Editing a nanobody against a bacterial four-helix bundle

The target is a bacterial four-helix bundle protein, or possibly one domain of it. The nanobody sits on a mostly helical site formed by two stretches far apart in sequence, where hydrophobic side chains lie among polar and charged ones. All structures and binding effects here are computed, and it would take experiments to confirm them.

Target sequence: MTFPFEQLEVWRRSVSFAEKLLSFADQKIDRKDAFSLGEQLRRAVISISNNIAEGGGRNNRKEKKYFYNIARGSVYEVVSLLEICKRRGYLEQGGHATLYRDAEEIARMLSGLMNSAS

Starting nanobody: QVQLQESGGGLVQTGGSLRLSCKASGRTSDIETMAWSRQAPGKQREFVASISLDLGLTYYSGSVKGRFTVSRDNAKETVYLQMNDLKPEDSAVYYCAAARYFRPRLSESDFDYWGRGTQVTVSS

Numbering is sequential along each chain, with no antibody scheme. At the start, CDR2 makes most of the contacts. Its L55 lies against target K20, G95 and L99, and its L57 against target S23, F24, Q27 and K28, while D54, G56 and T58 hydrogen-bond to target T98, K28 and Q27, respectively. From CDR3, F102 reaches target K20 and P104 reaches target E19. Every edit is in the nanobody, and each mutant is compared with the baseline, the best design up to that point.

The first mutant is S52Y, at a CDR2 serine with no lasting contact to the target. It is expected to enhance affinity, and it becomes the baseline. The tyrosine both rests against target K20 and hydrogen-bonds to it, and nanobody F102 gains contact with target E19. Lysine offers a hydrocarbon stem and a polar tip, and tyrosine probably has the reach to use both where serine falls short.

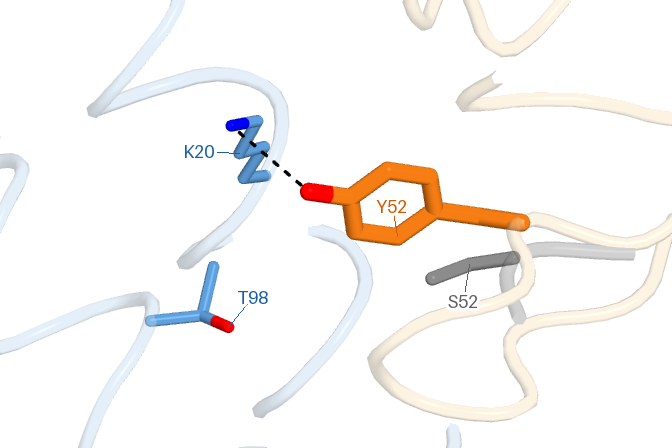
S52Y beside target K20 and T98, with the old side chain in gray, the new one in orange and target residues in blue. These views use one predicted model apiece and draw its polar contacts as dashes; the text goes by what most predictions agree on, which may be fewer bonds.

L57Q replaces the leucine lying against target S23, F24, Q27 and K28. The edit is expected to reduce affinity sharply and is dropped. The nanobody can no longer be placed reliably, so there are no new contacts to read. The likely trouble is a polar amide put where leucine covers the target's phenylalanine ring.

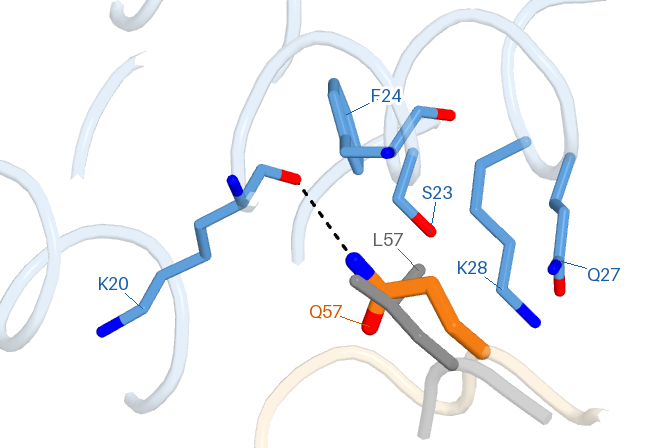
L57Q with target K20, S23, F24, Q27 and K28.

Y52H and T58N come together, changing the tyrosine on target K20 and the threonine whose backbone bonds to target Q27. Predicted affinity is about level, and the baseline stands. Histidine still leans on K20 but loses the hydrogen bond, and asparagine keeps the backbone bond. Elsewhere, nanobody F102 leaves target E19, while nanobody E32 forms a salt bridge with K20 but comes near the like charge of target D102. These gains and losses may cancel.

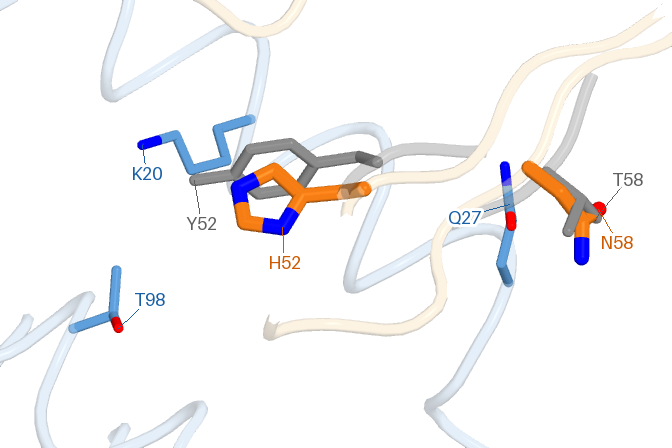
Y52H and T58N with target K20, Q27 and T98.

D54N takes the charge off an aspartate that touches and hydrogen-bonds to target T98. This is expected to leave affinity essentially unchanged, and it is not kept. Asparagine preserves the bond, though not the packing, and nanobody T58 adds a hydrogen bond to target Q27. A negative charge seems dispensable at this position.

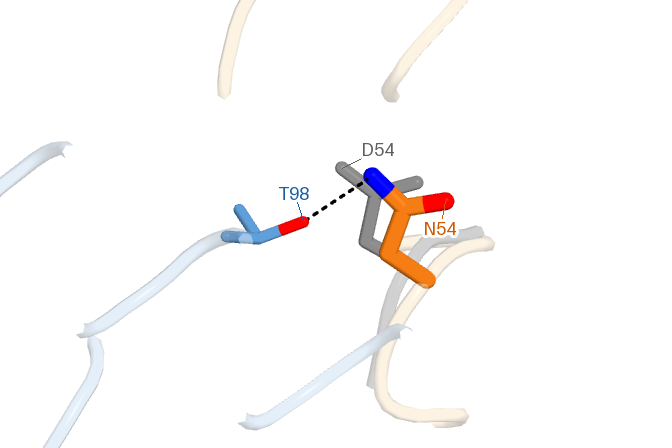
D54N next to target T98.

L55W with L57T alters both CDR2 leucines, the first touching target G95 and L99, the second target S23, F24, Q27 and K28. A large reduction in affinity is expected, and neither edit survives. No dependable binding geometry emerges. Tryptophan may be too bulky against the helix, and threonine too short and polar to cover F24, but the two effects cannot be separated.

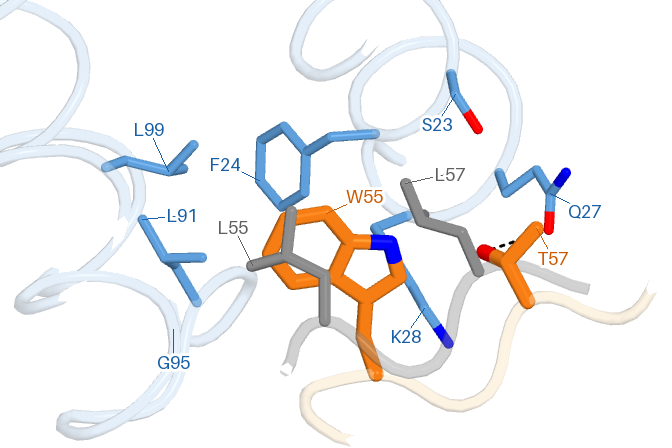
L55W and L57T with target S23, F24, Q27, K28, L91, G95 and L99.

The next mutant pairs Y52E, at the tyrosine bonded to target K20, with L57I, at the leucine spanning target S23, F24, Q27 and K28. Together they are expected to reduce affinity, so the baseline holds. Glutamate touches K20 without a hydrogen bond, and the salt bridge to that lysine comes from nanobody E32 instead. Isoleucine loses K28, while nanobody L55 picks up F24. Either loss could matter, and putting an acid beside a lysine evidently does not ensure that they pair.

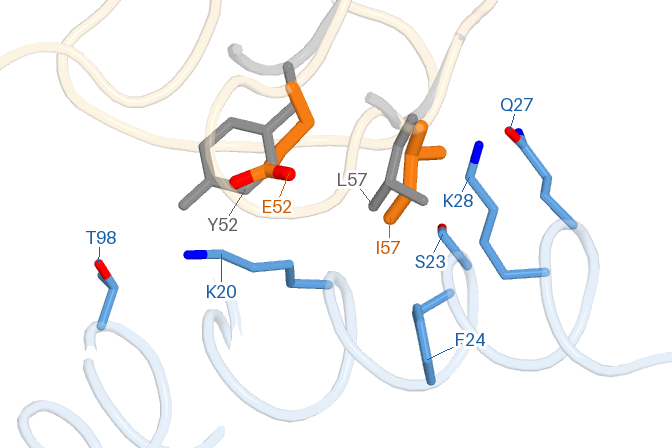
Y52E and L57I with target K20, S23, F24, Q27, K28 and T98.

D54A and G56D remove the aspartate bonded to target T98 and put one in place of a glycine that only grazes target Q27 and K28. The pair is expected to enhance affinity, and both edits join S52Y in the baseline. Alanine stays against T98 without the hydrogen bond, and D56 bonds through its backbone to K28. The aspartate may steady the loop or benefit from the nearby positive charge, though no salt bridge appears and neither edit can be credited alone.

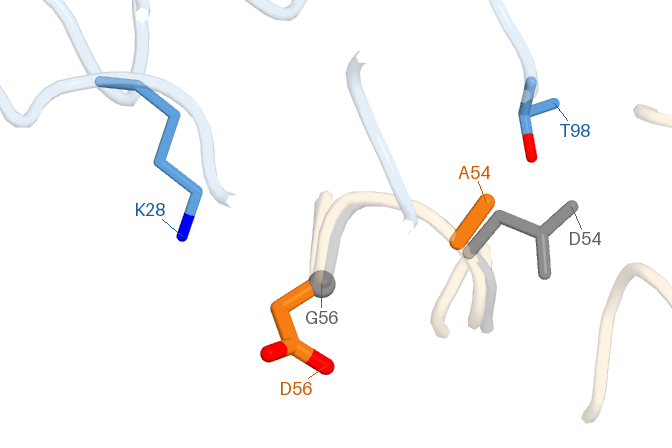
D54A and G56D with target K28 and T98.

Y52T and F102L replace two aromatic residues that meet target K20, the phenylalanine also touching target E19. Here the expectation is reduced affinity, and both rings stay. Threonine makes no persistent contact, and leucine holds K20 but loses E19. Nanobody L55 gains contact with K20, apparently too little to make up for the smaller side chains around that lysine.

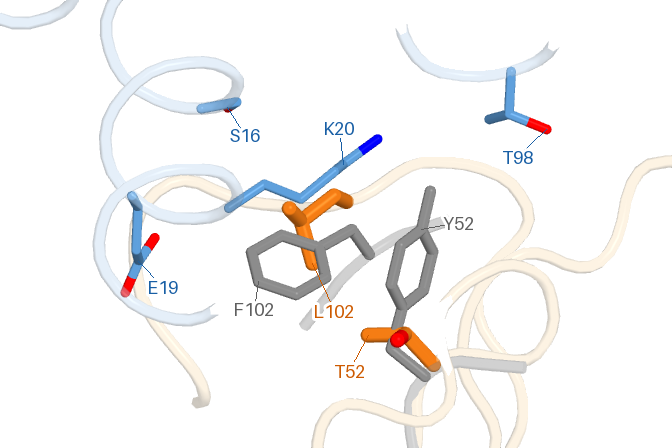
Y52T and F102L with target S16, E19, K20 and T98.

L57I now comes alone, at the leucine touching target S23, F24, Q27 and K28. It is expected to reduce affinity and is set aside. Isoleucine again misses K28, and nanobody Y59 loses its contact with S23, although nanobody L55 gains F24. Since the two isomers are similarly hydrophobic, shape is the likely issue: branching next to the backbone seems to fit this spot less well.

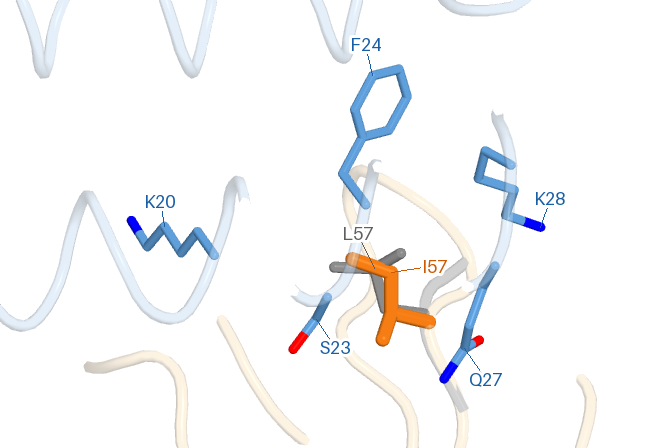
L57I with target K20, S23, F24, Q27 and K28.

D56Q and L57H change the aspartate whose backbone bonds to target K28 and the adjoining leucine over target S23, F24, Q27 and K28. Affinity is expected to be greatly reduced, and the baseline is retained. How this mutant would sit on the target is uncertain. Given L57Q, the polar histidine ring is the natural suspect, though losing the aspartate may contribute.

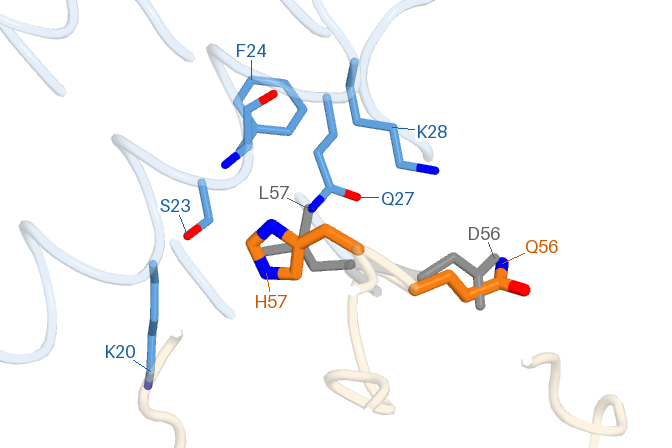
D56Q and L57H with target K20, S23, F24, Q27 and K28.

E32W, at a CDR1 glutamate that just brushes target K20, is combined with T58L, at the threonine whose backbone bonds to target Q27. The combination is expected to reduce affinity and is not carried forward. Tryptophan only skims target T98, and leucine keeps the backbone bond. Nanobody L55 and L57 both gain K20, while A54 comes off target T98. One reading is that the edits add hydrophobic surface with little to bury it against.

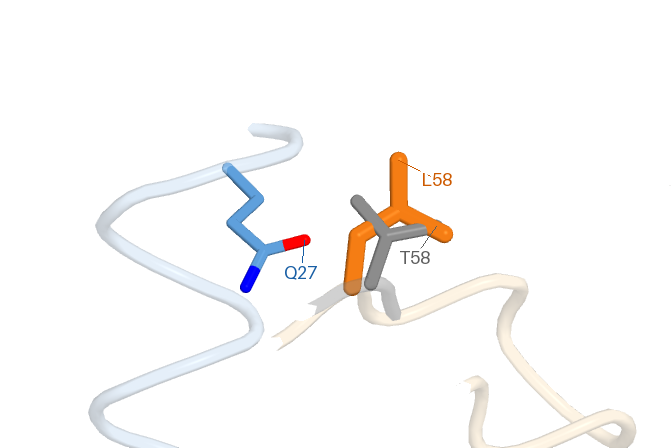
T58L beside target Q27.

L55I and R100P alter the leucine on target G95 and L99 and a CDR3 arginine with no regular partner on the target. Enhanced affinity is expected, and this mutant becomes the baseline. Isoleucine keeps both contacts and adds target F24, and nanobody L57 extends to target K20. Proline stays out of the interface. A snugger hydrophobic fit is plausible, but proline could also help by stiffening CDR3 or removing a positive charge.

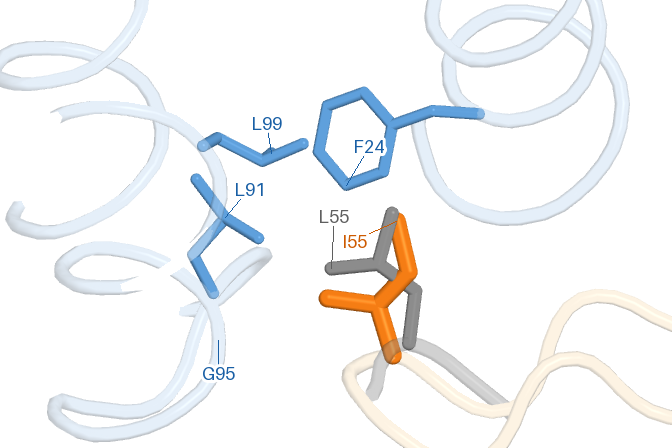
L55I with target F24, L91, G95 and L99.

Y52E with L57Q replaces the tyrosine bonded to target K20 and the leucine that now touches target K20, S23, F24, Q27 and K28. These edits are expected to reduce affinity severely, and both are discarded. The modelled complex is too uncertain to interpret. L57Q had a similar effect alone, so it could account for the loss without any contribution from the glutamate.

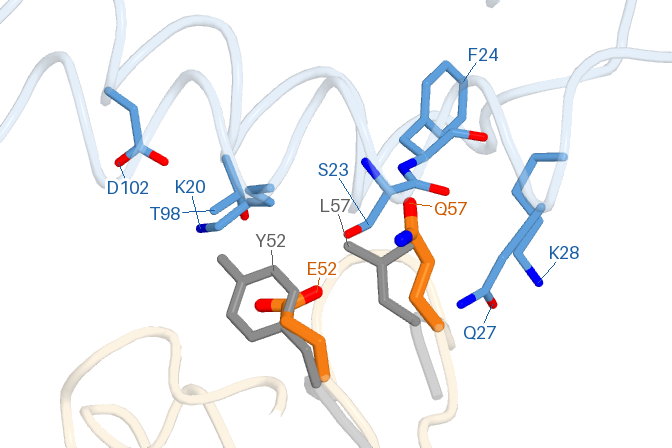
Y52E and L57Q with target K20, S23, F24, Q27, K28, T98 and D102.

R103S and D112A remove two charged CDR3 side chains, neither in sustained contact with the target. The mutant is expected to enhance affinity, and both edits enter the baseline. Neither the serine nor the alanine engages the target, so the contacts do not explain the gain. An indirect effect on the loop's shape is possible.

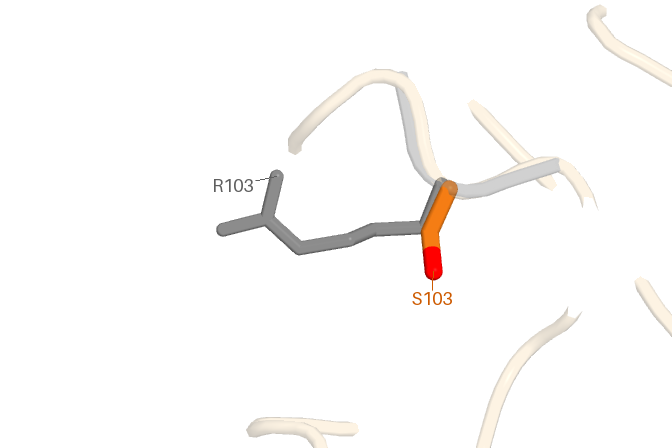
R103S, with no target residue near enough to draw.

D56E lengthens the aspartate whose backbone bonds to target K28, and Y59Q, made with it, replaces a tyrosine that lies against target S23 and hydrogen-bonds to it. The expected effect is reduced affinity, leaving the baseline as it is. Glutamate preserves the backbone bond, but glutamine has no stable hold on the target. Nanobody P104 gains contact with target E19. Losing the tyrosine's grip on S23 looks the likelier cause, although it is not tested separately.

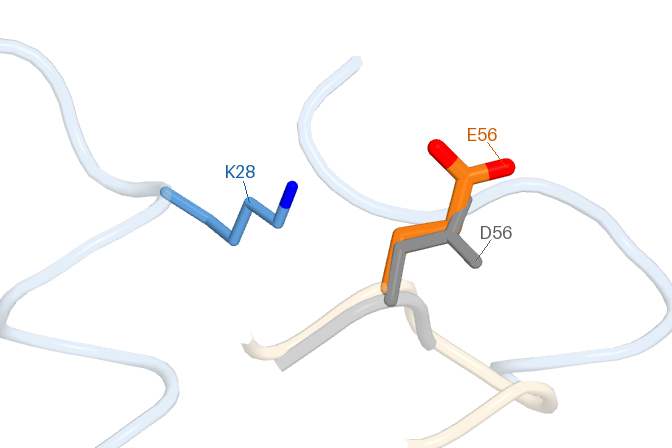
D56E beside target K28.

I55Y and L57R replace the isoleucine on target F24, G95 and L99 and the leucine on target K20, S23, F24, Q27 and K28. They are expected to reduce affinity by a wide margin and are not adopted. No trustworthy arrangement of the complex results. Tyrosine may crowd the helix, and arginine would bring a positive charge to a hydrophobic patch flanked by lysines.

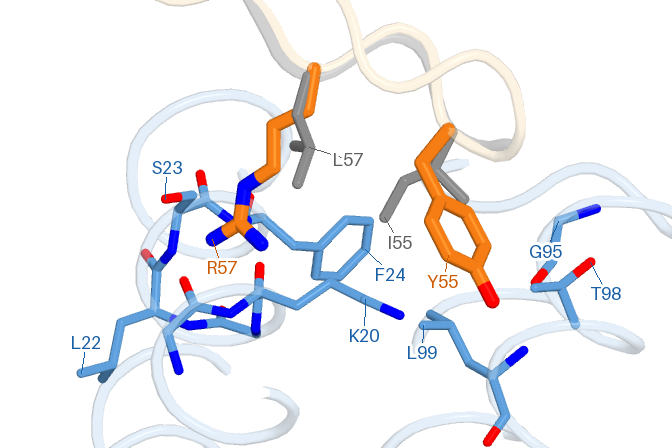
I55Y and L57R laid onto the baseline's pose, with target residues including K20, S23, F24, G95 and L99.

L57Q and Y59L change that same leucine over target F24 and its neighbours, along with the tyrosine bonded to target S23. A steep reduction in affinity is expected, and the baseline stays. The nanobody's position is again unresolved. Glutamine at position 57 is probably enough to explain this, and leucine at 59 also lacks the hydroxyl that tyrosine can offer S23.

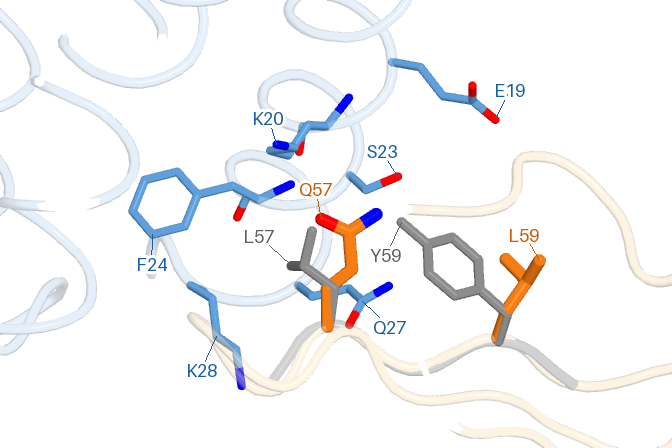
L57Q and Y59L laid onto the baseline's pose, with target E19, K20, S23, F24, Q27 and K28.

The best design overall carries S52Y, D54A, L55I, G56D, R100P, R103S and D112A. Together these are expected to enhance affinity greatly over the starting nanobody, and the interface is predicted with confidence.

Final nanobody: QVQLQESGGGLVQTGGSLRLSCKASGRTSDIETMAWSRQAPGKQREFVASIYLAIDLTYYSGSVKGRFTVSRDNAKETVYLQMNDLKPEDSAVYYCAAAPYFSPRLSESDFAYWGRGTQVTVSS

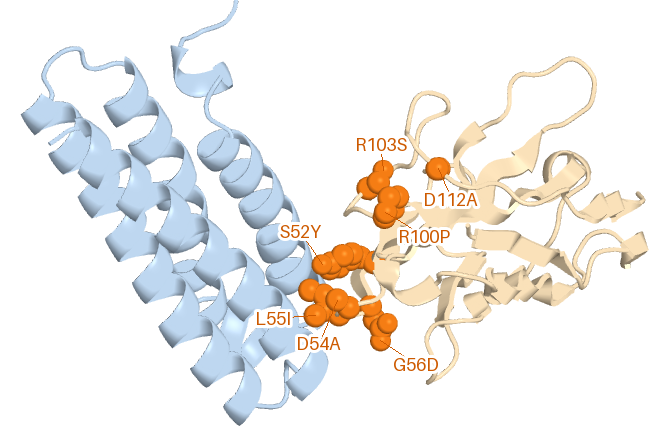
The whole final complex, with the target in pale blue, the nanobody in pale orange and the side chains that differ from the start as orange spheres.

The predictions favor an interface carried by CDR2, with two medium-sized aliphatic side chains at its centre. Nanobody position 57 does best as leucine, spread across target K20, S23, F24, Q27 and K28. Even isoleucine lowers predicted affinity, and every mutant with a polar or charged residue there fares far worse. Position 55 suits isoleucine or leucine against target G95 and L99, with the isoleucine of the best design also reaching target F24. Large aromatics at 55 have no support, though they appear only alongside edits at 57.

Around that centre, the favored nanobody has aromatic side chains: Y52 on target K20, F102 on target E19 and K20, and Y59 on target S23. Histidine seems tolerable at 52, but mutants that trade these rings for nonaromatic residues all lose predicted affinity, always in company with another edit. Nanobody positions 56 and 58 bond through the backbone to target K28 and Q27, and the preferred combination is D56 and T58 with a small alanine at 54 against target T98. The best design also has neutral residues at CDR3 positions 100, 103 and 112, for reasons the contacts leave open. The predictions argue against adding hydrophobic bulk at 32 and 58 together, against stripping the rings from the rim, and most strongly against putting a polar side chain in place of L57.